Designing a nanobody against a phage ABA sandwich domain protein

A tryptophan in a loop is the most distinctive residue of this site on the target, a phage ABA sandwich domain-containing protein from Sinorhizobium terangae. Nearby helices offer both hydrophobic and charged side chains. All structures and binding outcomes here are computational estimates, and none has been measured.

The target sequence is: MSIDVLINELKGLKEGDRGVDRKIARQLGWKRHVENRGTNQNGQPIEKVKWIGAEDGKLPLFTDSLDAAFGLVRIVTGFRLGGVSWGNGEFRAVIGEGLYCTGATPAIALCIAAMTAKRGEDQDEE

The starting nanobody is: EVQLVESGGGVVQPGGSLRLSCVASRITSKTWMMAWYRQTPGNQRDWLATIYYSGYAQYADSVKGRFTVSRDNAKNTVYLQMNSLRPEDTALYYCRDLNNDYWGQGTLVTVSS

Folding the sequences together gives this model.
Amino acid sequence: MSIDVLINELKGLKEGDRGVDRKIARQLGWKRHVENRGTNQNGQPIEKVKWIGAEDGKLPLFTDSLDAAFGLVRIVTGFRLGGVSWGNGEFRAVIGEGLYCTGATPAIALCIAAMTAKRGEDQDEE
Amino acid sequence: EVQLVESGGGVVQPGGSLRLSCVASRITSKTWMMAWYRQTPGNQRDWLATIYYSGYAQYADSVKGRFTVSRDNAKNTVYLQMNSLRPEDTALYYCRDLNNDYWGQGTLVTVSS
């Protein structure tokens, strides 16, 4: 999935979304892996999802948690100068000298800003 | 295709330090996600650290506080600074381009008195 499609999807969100969180993780190069943890006493498989790339193997709540969204900014930009602000029912985020990004929540705005910054870095490789 | 070459391995006494380098060549894009692994005989390769193009880094618990990964993007080089080395750190150390799944040849680190 292209990063432009993800950014547009983020701009349309009204609240956090775990499907979008998975798409963000894939843009980071993380991979979803299912671990077989044996069987329970009923003979049923015990399976655990692990995200290869995530520090604890768990998919962060990027679009729902401000802490996770700041974590995303750290991963993508190394905490370049930036901010989040609000007014008139909108939340805005900026990283470096990039454009202000508007989202439905502070976490979503930060996710948009982080993915926009990553898109800029990817395009500069060409 | 990407080619990764590790260097800086050697013999060091317990408590000592070494700095490993991993140079990427023949790249056509940024090395977004790079990692260090190590391997002892008869075992699988163990993940040690990951570093993103931004400089953000993550570490395995076994090396937190002793190992530091860094990168110089202008030189396409990733470093592993290893401090307070212990005999159990003796291993073949590999760098890996996680985006393209390329491995280096490895550099040997021996910690012994």

Numbering runs sequentially along each chain, not by an antibody scheme, and mutations are always in the binder. In the starting design's CDR1, K30 forms a salt bridge and a hydrogen bond with target E121 and touches E125. W32 rests against target L28 and K118, hydrogen bonding to the L28 backbone, while M33 meets target G29. In CDR2, Y52 hydrogen bonds to that tryptophan, target W30, and lies against I75. S54 bonds to the target's I75 backbone and touches T77, and Y56 covers target R74 and I75.

What happens with S29Q in CDR1 and Y56S in CDR2? The variant ranks worse and cannot be placed confidently on the target. S29 has no steady contact to lose, but serine is much too small to replace the Y56 ring against target R74 and I75, which may explain the drop.

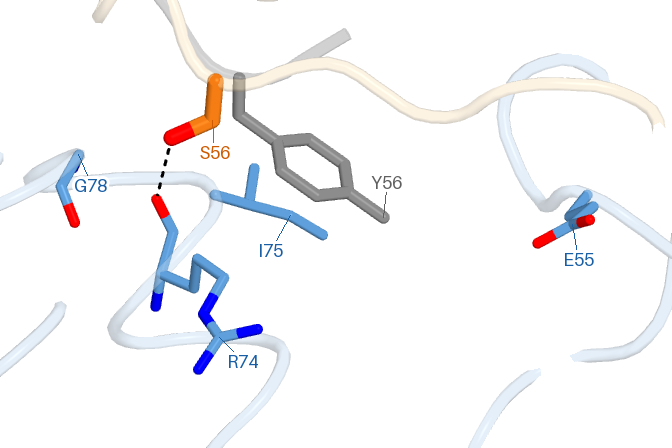
Y56S near target R74 and I75, with the old side chain in gray, the new one in orange and target residues in blue. These views use one predicted model apiece and draw its polar contacts as dashes; the description keeps to bonds found in a majority of the models.

How does K30R with Y56T fare? It is far inferior by the score, with no reliable pose. Arginine keeps the positive charge that pairs with target E121 but changes its shape and reach, and threonine removes the ring beside R74 and I75. Either could be responsible.

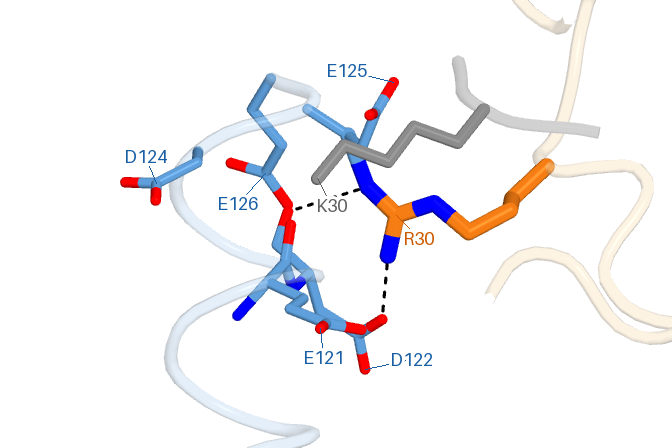
K30R near target E121, D122 and E125.

What do S29G, M33Y and the CDR3 mutation L98D do together? They are predicted to be deleterious, and the binder's placement becomes uncertain. Tyrosine adds bulk where M33 meets target G29, and glycine may loosen CDR1. Aspartate brings a charge to a position that only grazes target K31, with no evident reward.

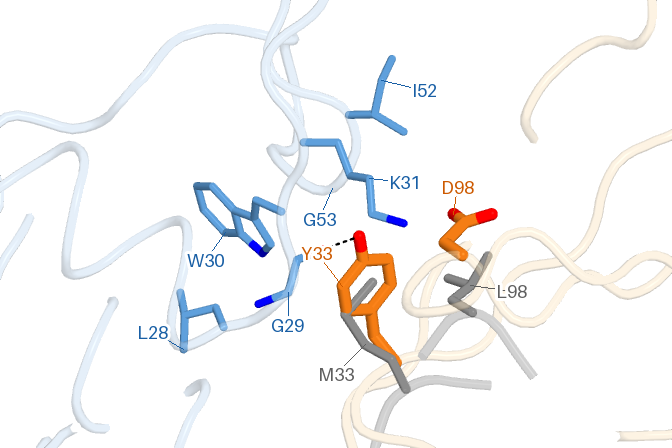
M33Y and L98D near target G29, W30 and K31.

And K30R paired with Y56F? This ranks far worse and yields no dependable pose. Phenylalanine keeps the ring that lies on target R74 and I75, dropping only the hydroxyl. K30R now appears in both large losses, which casts suspicion on it, although the hydroxyl could matter too.

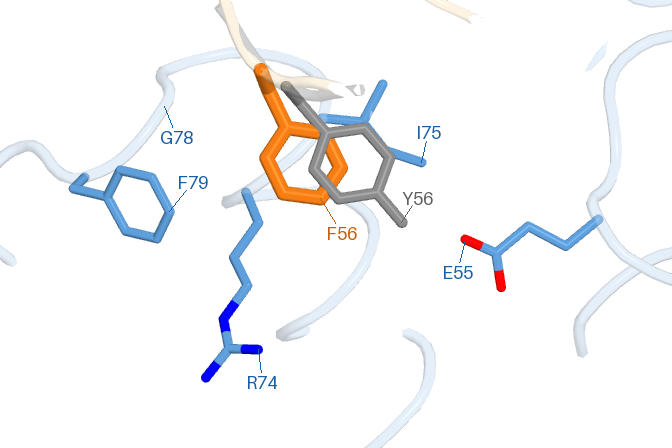
Y56F near target E55, R74 and I75.

What comes of S29Y with Y52F and Y53V in CDR2? The combination is predicted to be strongly deleterious, leaving the pose unresolved. Phenylalanine cannot make the side-chain hydrogen bond that tyrosine offers target W30, a plausible cause. Y53 only brushes target E121 and S29 has no steady partner, though changing them could still disturb the loops.

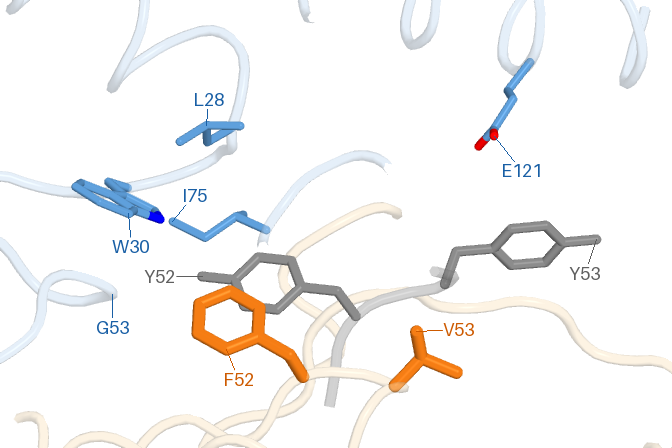
Y52F and Y53V near target W30, I75 and E121.

How does the design respond to S29E and L98F? It ranks far better, and this variant becomes the best design so far. Where leucine hardly reaches target K31, F98 settles against target I52, and a larger nonpolar surface probably suits that hydrophobic neighbor. E29 merely skims target E125. The gain comes even though binder R96 now lies near the like-charged K31. The contacts point to F98, but the mutations are not tested separately.

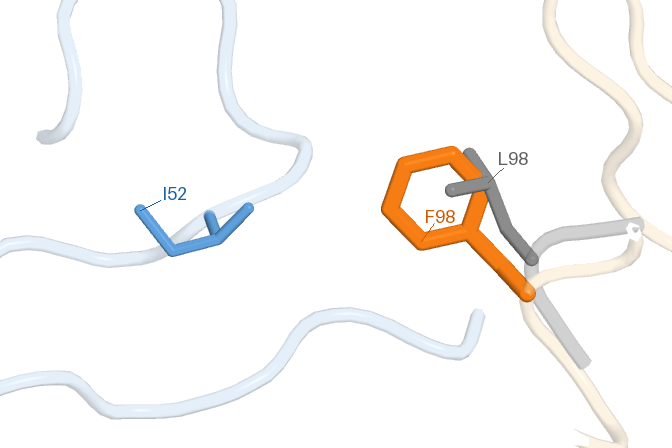
L98F beside target I52.

With E29 and F98 carried forward, what do Y53K and Q58N in CDR2 bring? The variant is far inferior by the score. K53 forms salt bridges with target E121 and E125, and N58 rests on target E55, which glutamine only grazes. However, binder K30 loses its hydrogen bond and packing with E121. The lysines may be competing for one acidic patch, though Q58N could also contribute.

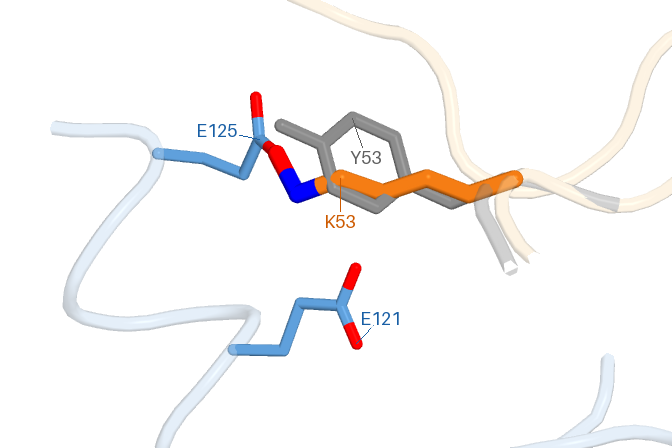
Y53K beside target E121 and E125.

What about Y52Q with F98P? The pair ranks far worse, and no convincing complex emerges. Glutamine can hydrogen bond, but lacks the ring that Y52 holds against target I75 while bonding to W30. Proline removes the aromatic contact with target I52 and constrains the CDR3 backbone.

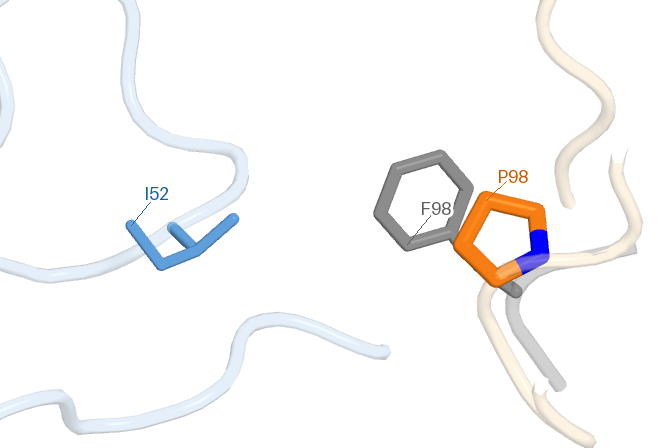
F98P near target I52, with the variant laid onto the earlier design's pose.

How does Y53K do alongside E29S? This is predicted to be deleterious. Serine gives up only a faint touch on target E125, and K53 makes a salt bridge to that same glutamate. Once more binder K30 loses its hydrogen bond and packing with E121, so the new ion pair looks more like a trade than an addition.

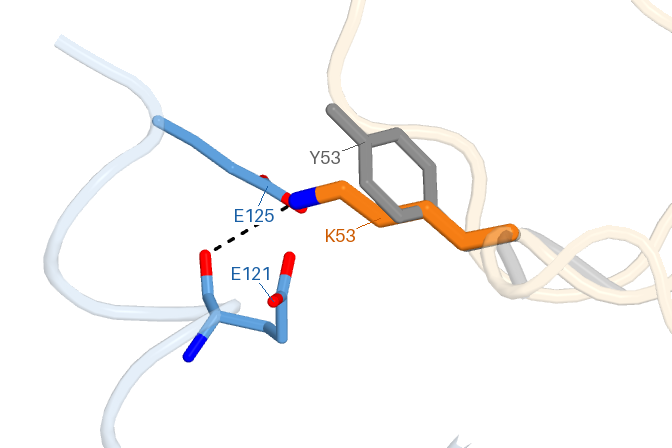
Y53K with target E121 and E125.

What is the effect of Y52S and Y56E? The variant ranks far worse and has no trustworthy pose. Both rings that lie on target I75 disappear, and serine is probably too short to reach W30. Glutamate might in principle pair with target R74, but it is a poor cover for an isoleucine.

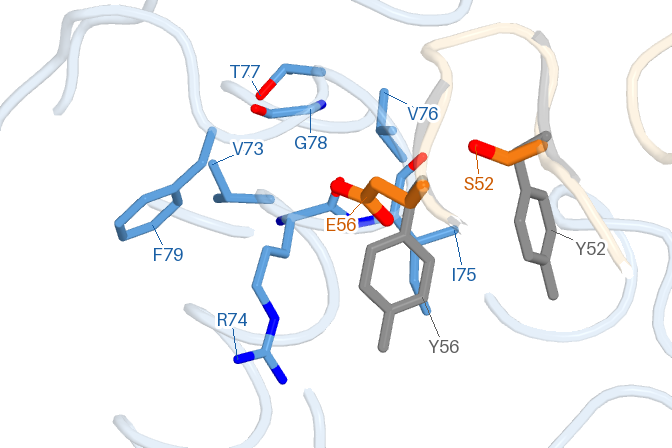
Y52S and Y56E near target R74, I75 and T77, with the variant laid onto the earlier design's pose.

Where do K30I and Y56Q leave the design? Far behind by the score, with its position on the target uncertain. Isoleucine cannot supply the lysine's salt bridge or side-chain hydrogen bond to target E121, and glutamine replaces the flat surface against R74 and I75 with a flexible polar one.

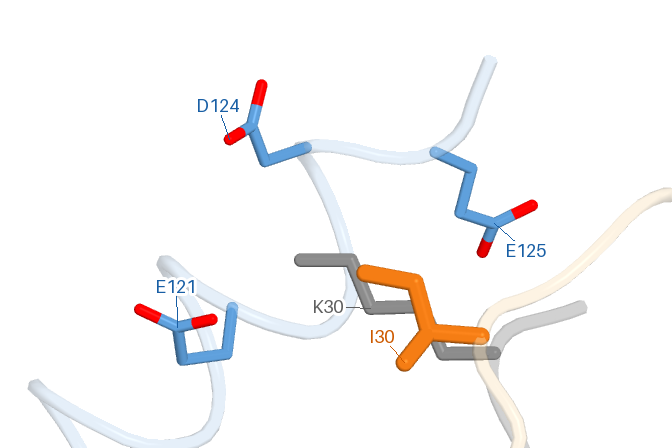
K30I near target E121 and E125, with the variant laid onto the earlier design's pose.

What follows from M33A, Q58N and the CDR3 mutation N100D? Together they are predicted to be neutral, so the best design so far stands. Alanine gives up the contact that M33 makes with target W30 in that design, N58 bonds to the target's G53 backbone, and position 100 stays free of steady contacts. The pose shifts: framework W47 reaches target I52 and G53, and Y52 gains a hydrogen bond to the L28 backbone while W32 loses its own. These changes seem to balance.

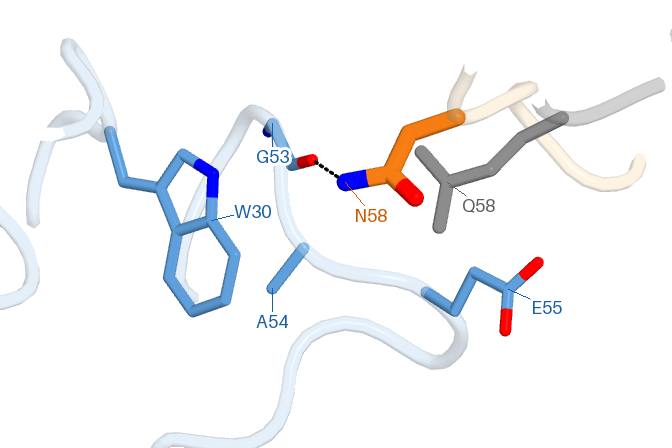
Q58N near target G53, A54 and E55.

What if M33A and N100D are combined with Y53K? This variant ranks better and takes over as the best design so far. K53 hydrogen bonds to the target's E121 backbone and forms a salt bridge with E125, while K30 again loses its hydrogen bond and packing with E121. A33 no longer touches target W30, and D100 has no steady partner. Meanwhile W32 gains target I75, W47 gains I52 and G53, and R96 is no longer near K31.

A smaller residue 33 may let the binder's tryptophans settle against the target. Since Y53K also appears in variants that rank worse, its value seems to depend on its companions, and the gain belongs to the set.

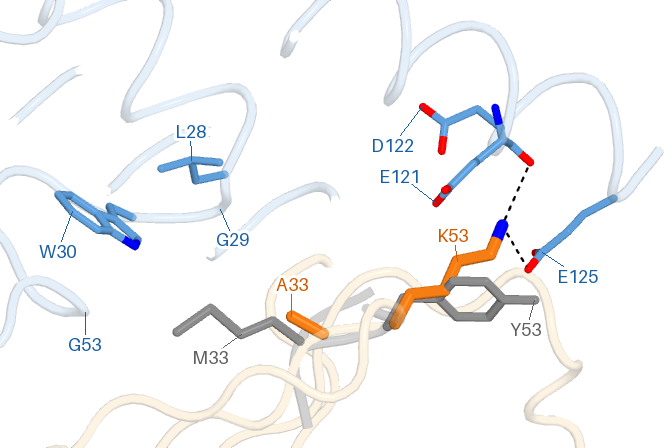
Y53K and M33A near target G29, W30, E121 and E125.

Keeping A33, K53 and D100, what happens on reverting with E29S and F98L? The result is inferior by the score. Position 29 has no steady contact either way. F98 now lies across target G29, W30 and G53, whereas leucine reaches only G29. Binder W32 also loses its L28 hydrogen bond and I75 contact, and R96 returns near target K31. Glycines leave the backbone exposed, which probably suits a flat ring.

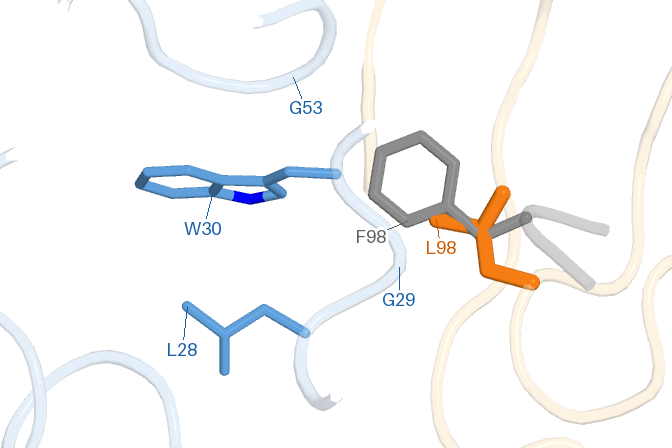
F98L near target G29, W30 and G53.

How does F98L fare with S54N in CDR2? It ranks far worse. Leucine again retains only target G29. N54 hydrogen bonds to the backbone of target I75 and V76, but gives up serine's packing on T77. Binder Y37 gains target I52, while Y59 loses its backbone hydrogen bond to E55. The larger drop hints that asparagine fits poorly despite its extra bonding.

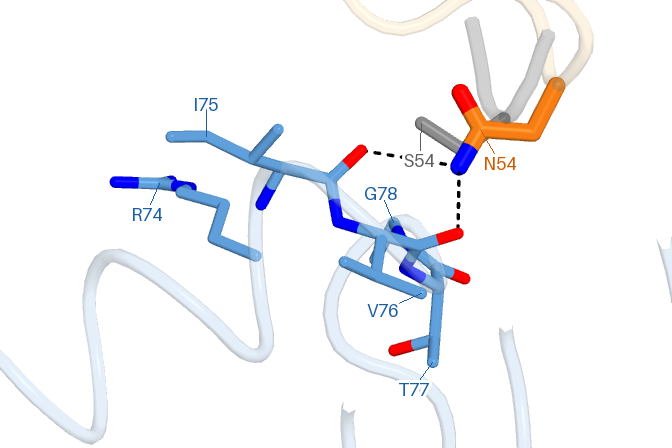
S54N near target I75, V76 and T77.

What do E29P, the CDR2 mutation Y59V and F98Q produce? They are predicted to be strongly deleterious. P29 has no steady contact, and V59 keeps the bond to target E55 because it comes from the binder's backbone. Q98 touches target G29 and bonds to the L28 backbone, but leaves W30 and G53. Binder Y37 gains I52 and N99 bonds to the Q27 backbone, yet W32 loses its L28 bond and I75 contact, K53 loses its E121 bond, and R96 nears K31. New polar contacts apparently cannot make up for these losses.

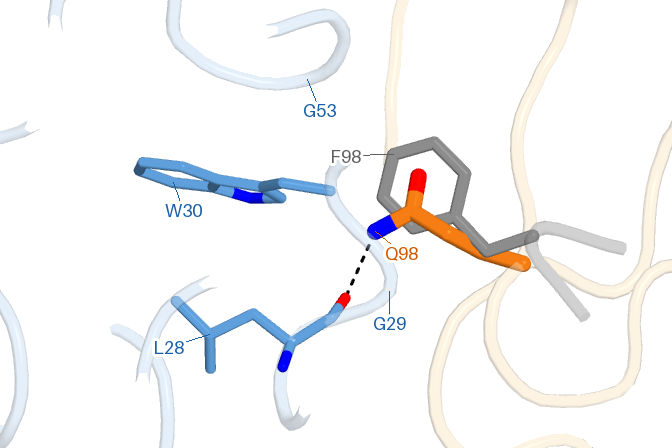
F98Q near target L28, G29, W30 and G53.

What about W32R, Y52W and Y56S together? The variant is far inferior by the score, and its pose shifts. W32 fills a largely nonpolar area formed by target L28, I75, V76 and K118, whereas R32 finds no steady partner. S56 is likewise unengaged, and W52 moves from target W30 and I75 to I52 and G53. Binder W47 trades G53, A54 and E55 for H33, and Q58 picks up I52 and G53. The aromatic cluster around target I75 is gone, which probably outweighs the new contacts.

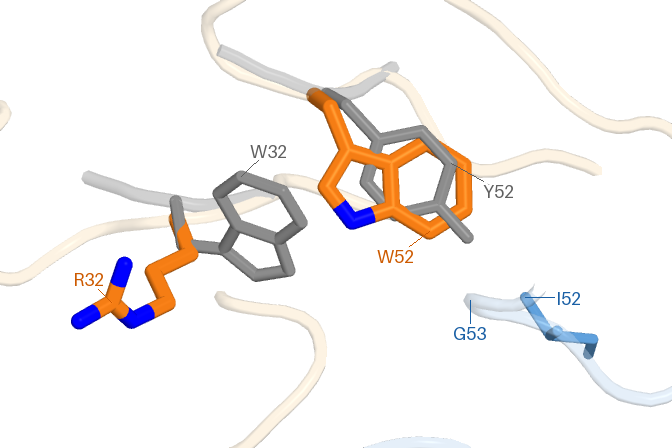
W32R and Y52W with target I52 and G53, the old binder laid onto the new pose.

How does S54N do with Q58Y? It ranks far worse, with no credible pose. Asparagine enlarges a residue fitted against target I75 and T77, and tyrosine puts a rigid ring where Q58 touches E55 and I75. Crowding at either spot is a possible cause.

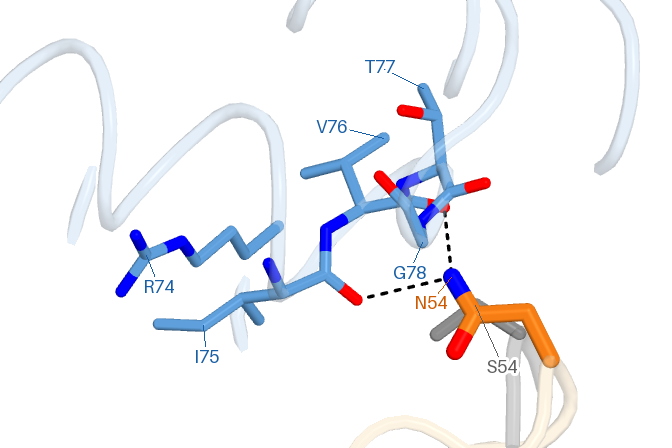
S54N with target R74, I75 and T77.

What results from Y52I and the CDR3 mutation N99Y? A large loss is predicted, and the complex cannot be modelled with confidence. Isoleucine is hydrophobic enough for target I75 but cannot replace the hydrogen bond to W30. Tyrosine adds considerable bulk where N99 just brushes target G29.

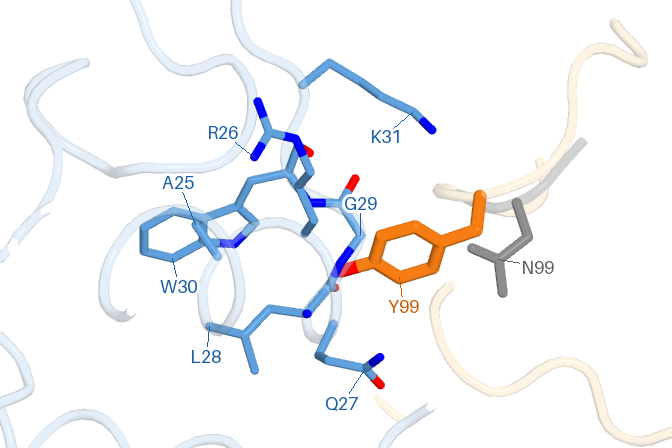
N99Y near target Q27, L28 and G29, with the variant laid onto the earlier design's pose.

The best design overall carries S29E, M33A, Y53K, L98F and N100D. It ranks far better than the start, and its interface is predicted with confidence.

Its sequence is: EVQLVESGGGVVQPGGSLRLSCVASRITEKTWAMAWYRQTPGNQRDWLATIYKSGYAQYADSVKGRFTVSRDNAKNTVYLQMNSLRPEDTALYYCRDFNDDYWGQGTLVTVSS

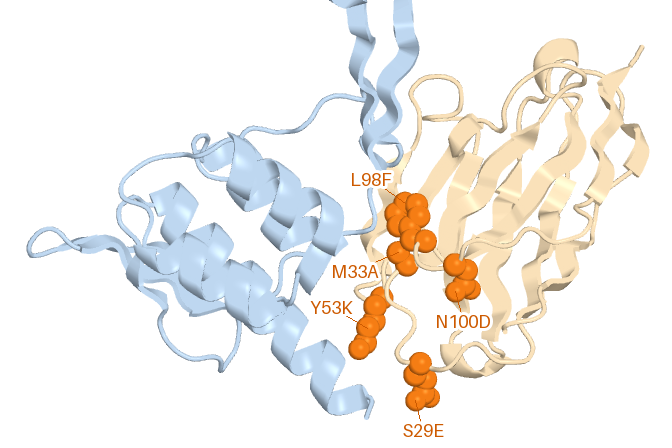
The final complex, with the target in pale blue, the binder in pale orange and side chains that differ from the start as orange spheres.

For this target, the predictions favor aromatic side chains around I75 and the loop holding W30. On the binder, that means W32 against target L28, I75, V76 and K118, Y52 bonding to W30, Y56 over R74 and I75, and F98 across G29, W30 and G53. Framework W47 extends this surface over target I52 to E55. A small polar S54 suits the target's I75 backbone, and binder Q58, the Y59 backbone and a salt bridge from K64 engage target E55.

The acidic patch at target E121 and E125 appears to suit lysine. In the final design K53 makes the polar contacts and K30 only touches E125, but K53 is favored only in the company of A33 and D100. Binder positions 29 and 100 have no steady contact, so their role is unexplained.

The predictions argue against replacing the rings at 32, 52, 56 and 98, enlarging S54, or swapping K30 for arginine or isoleucine, although every such mutation is tested alongside others. They also caution against assuming that a new salt bridge or hydrogen bond helps when existing contacts are lost to make it.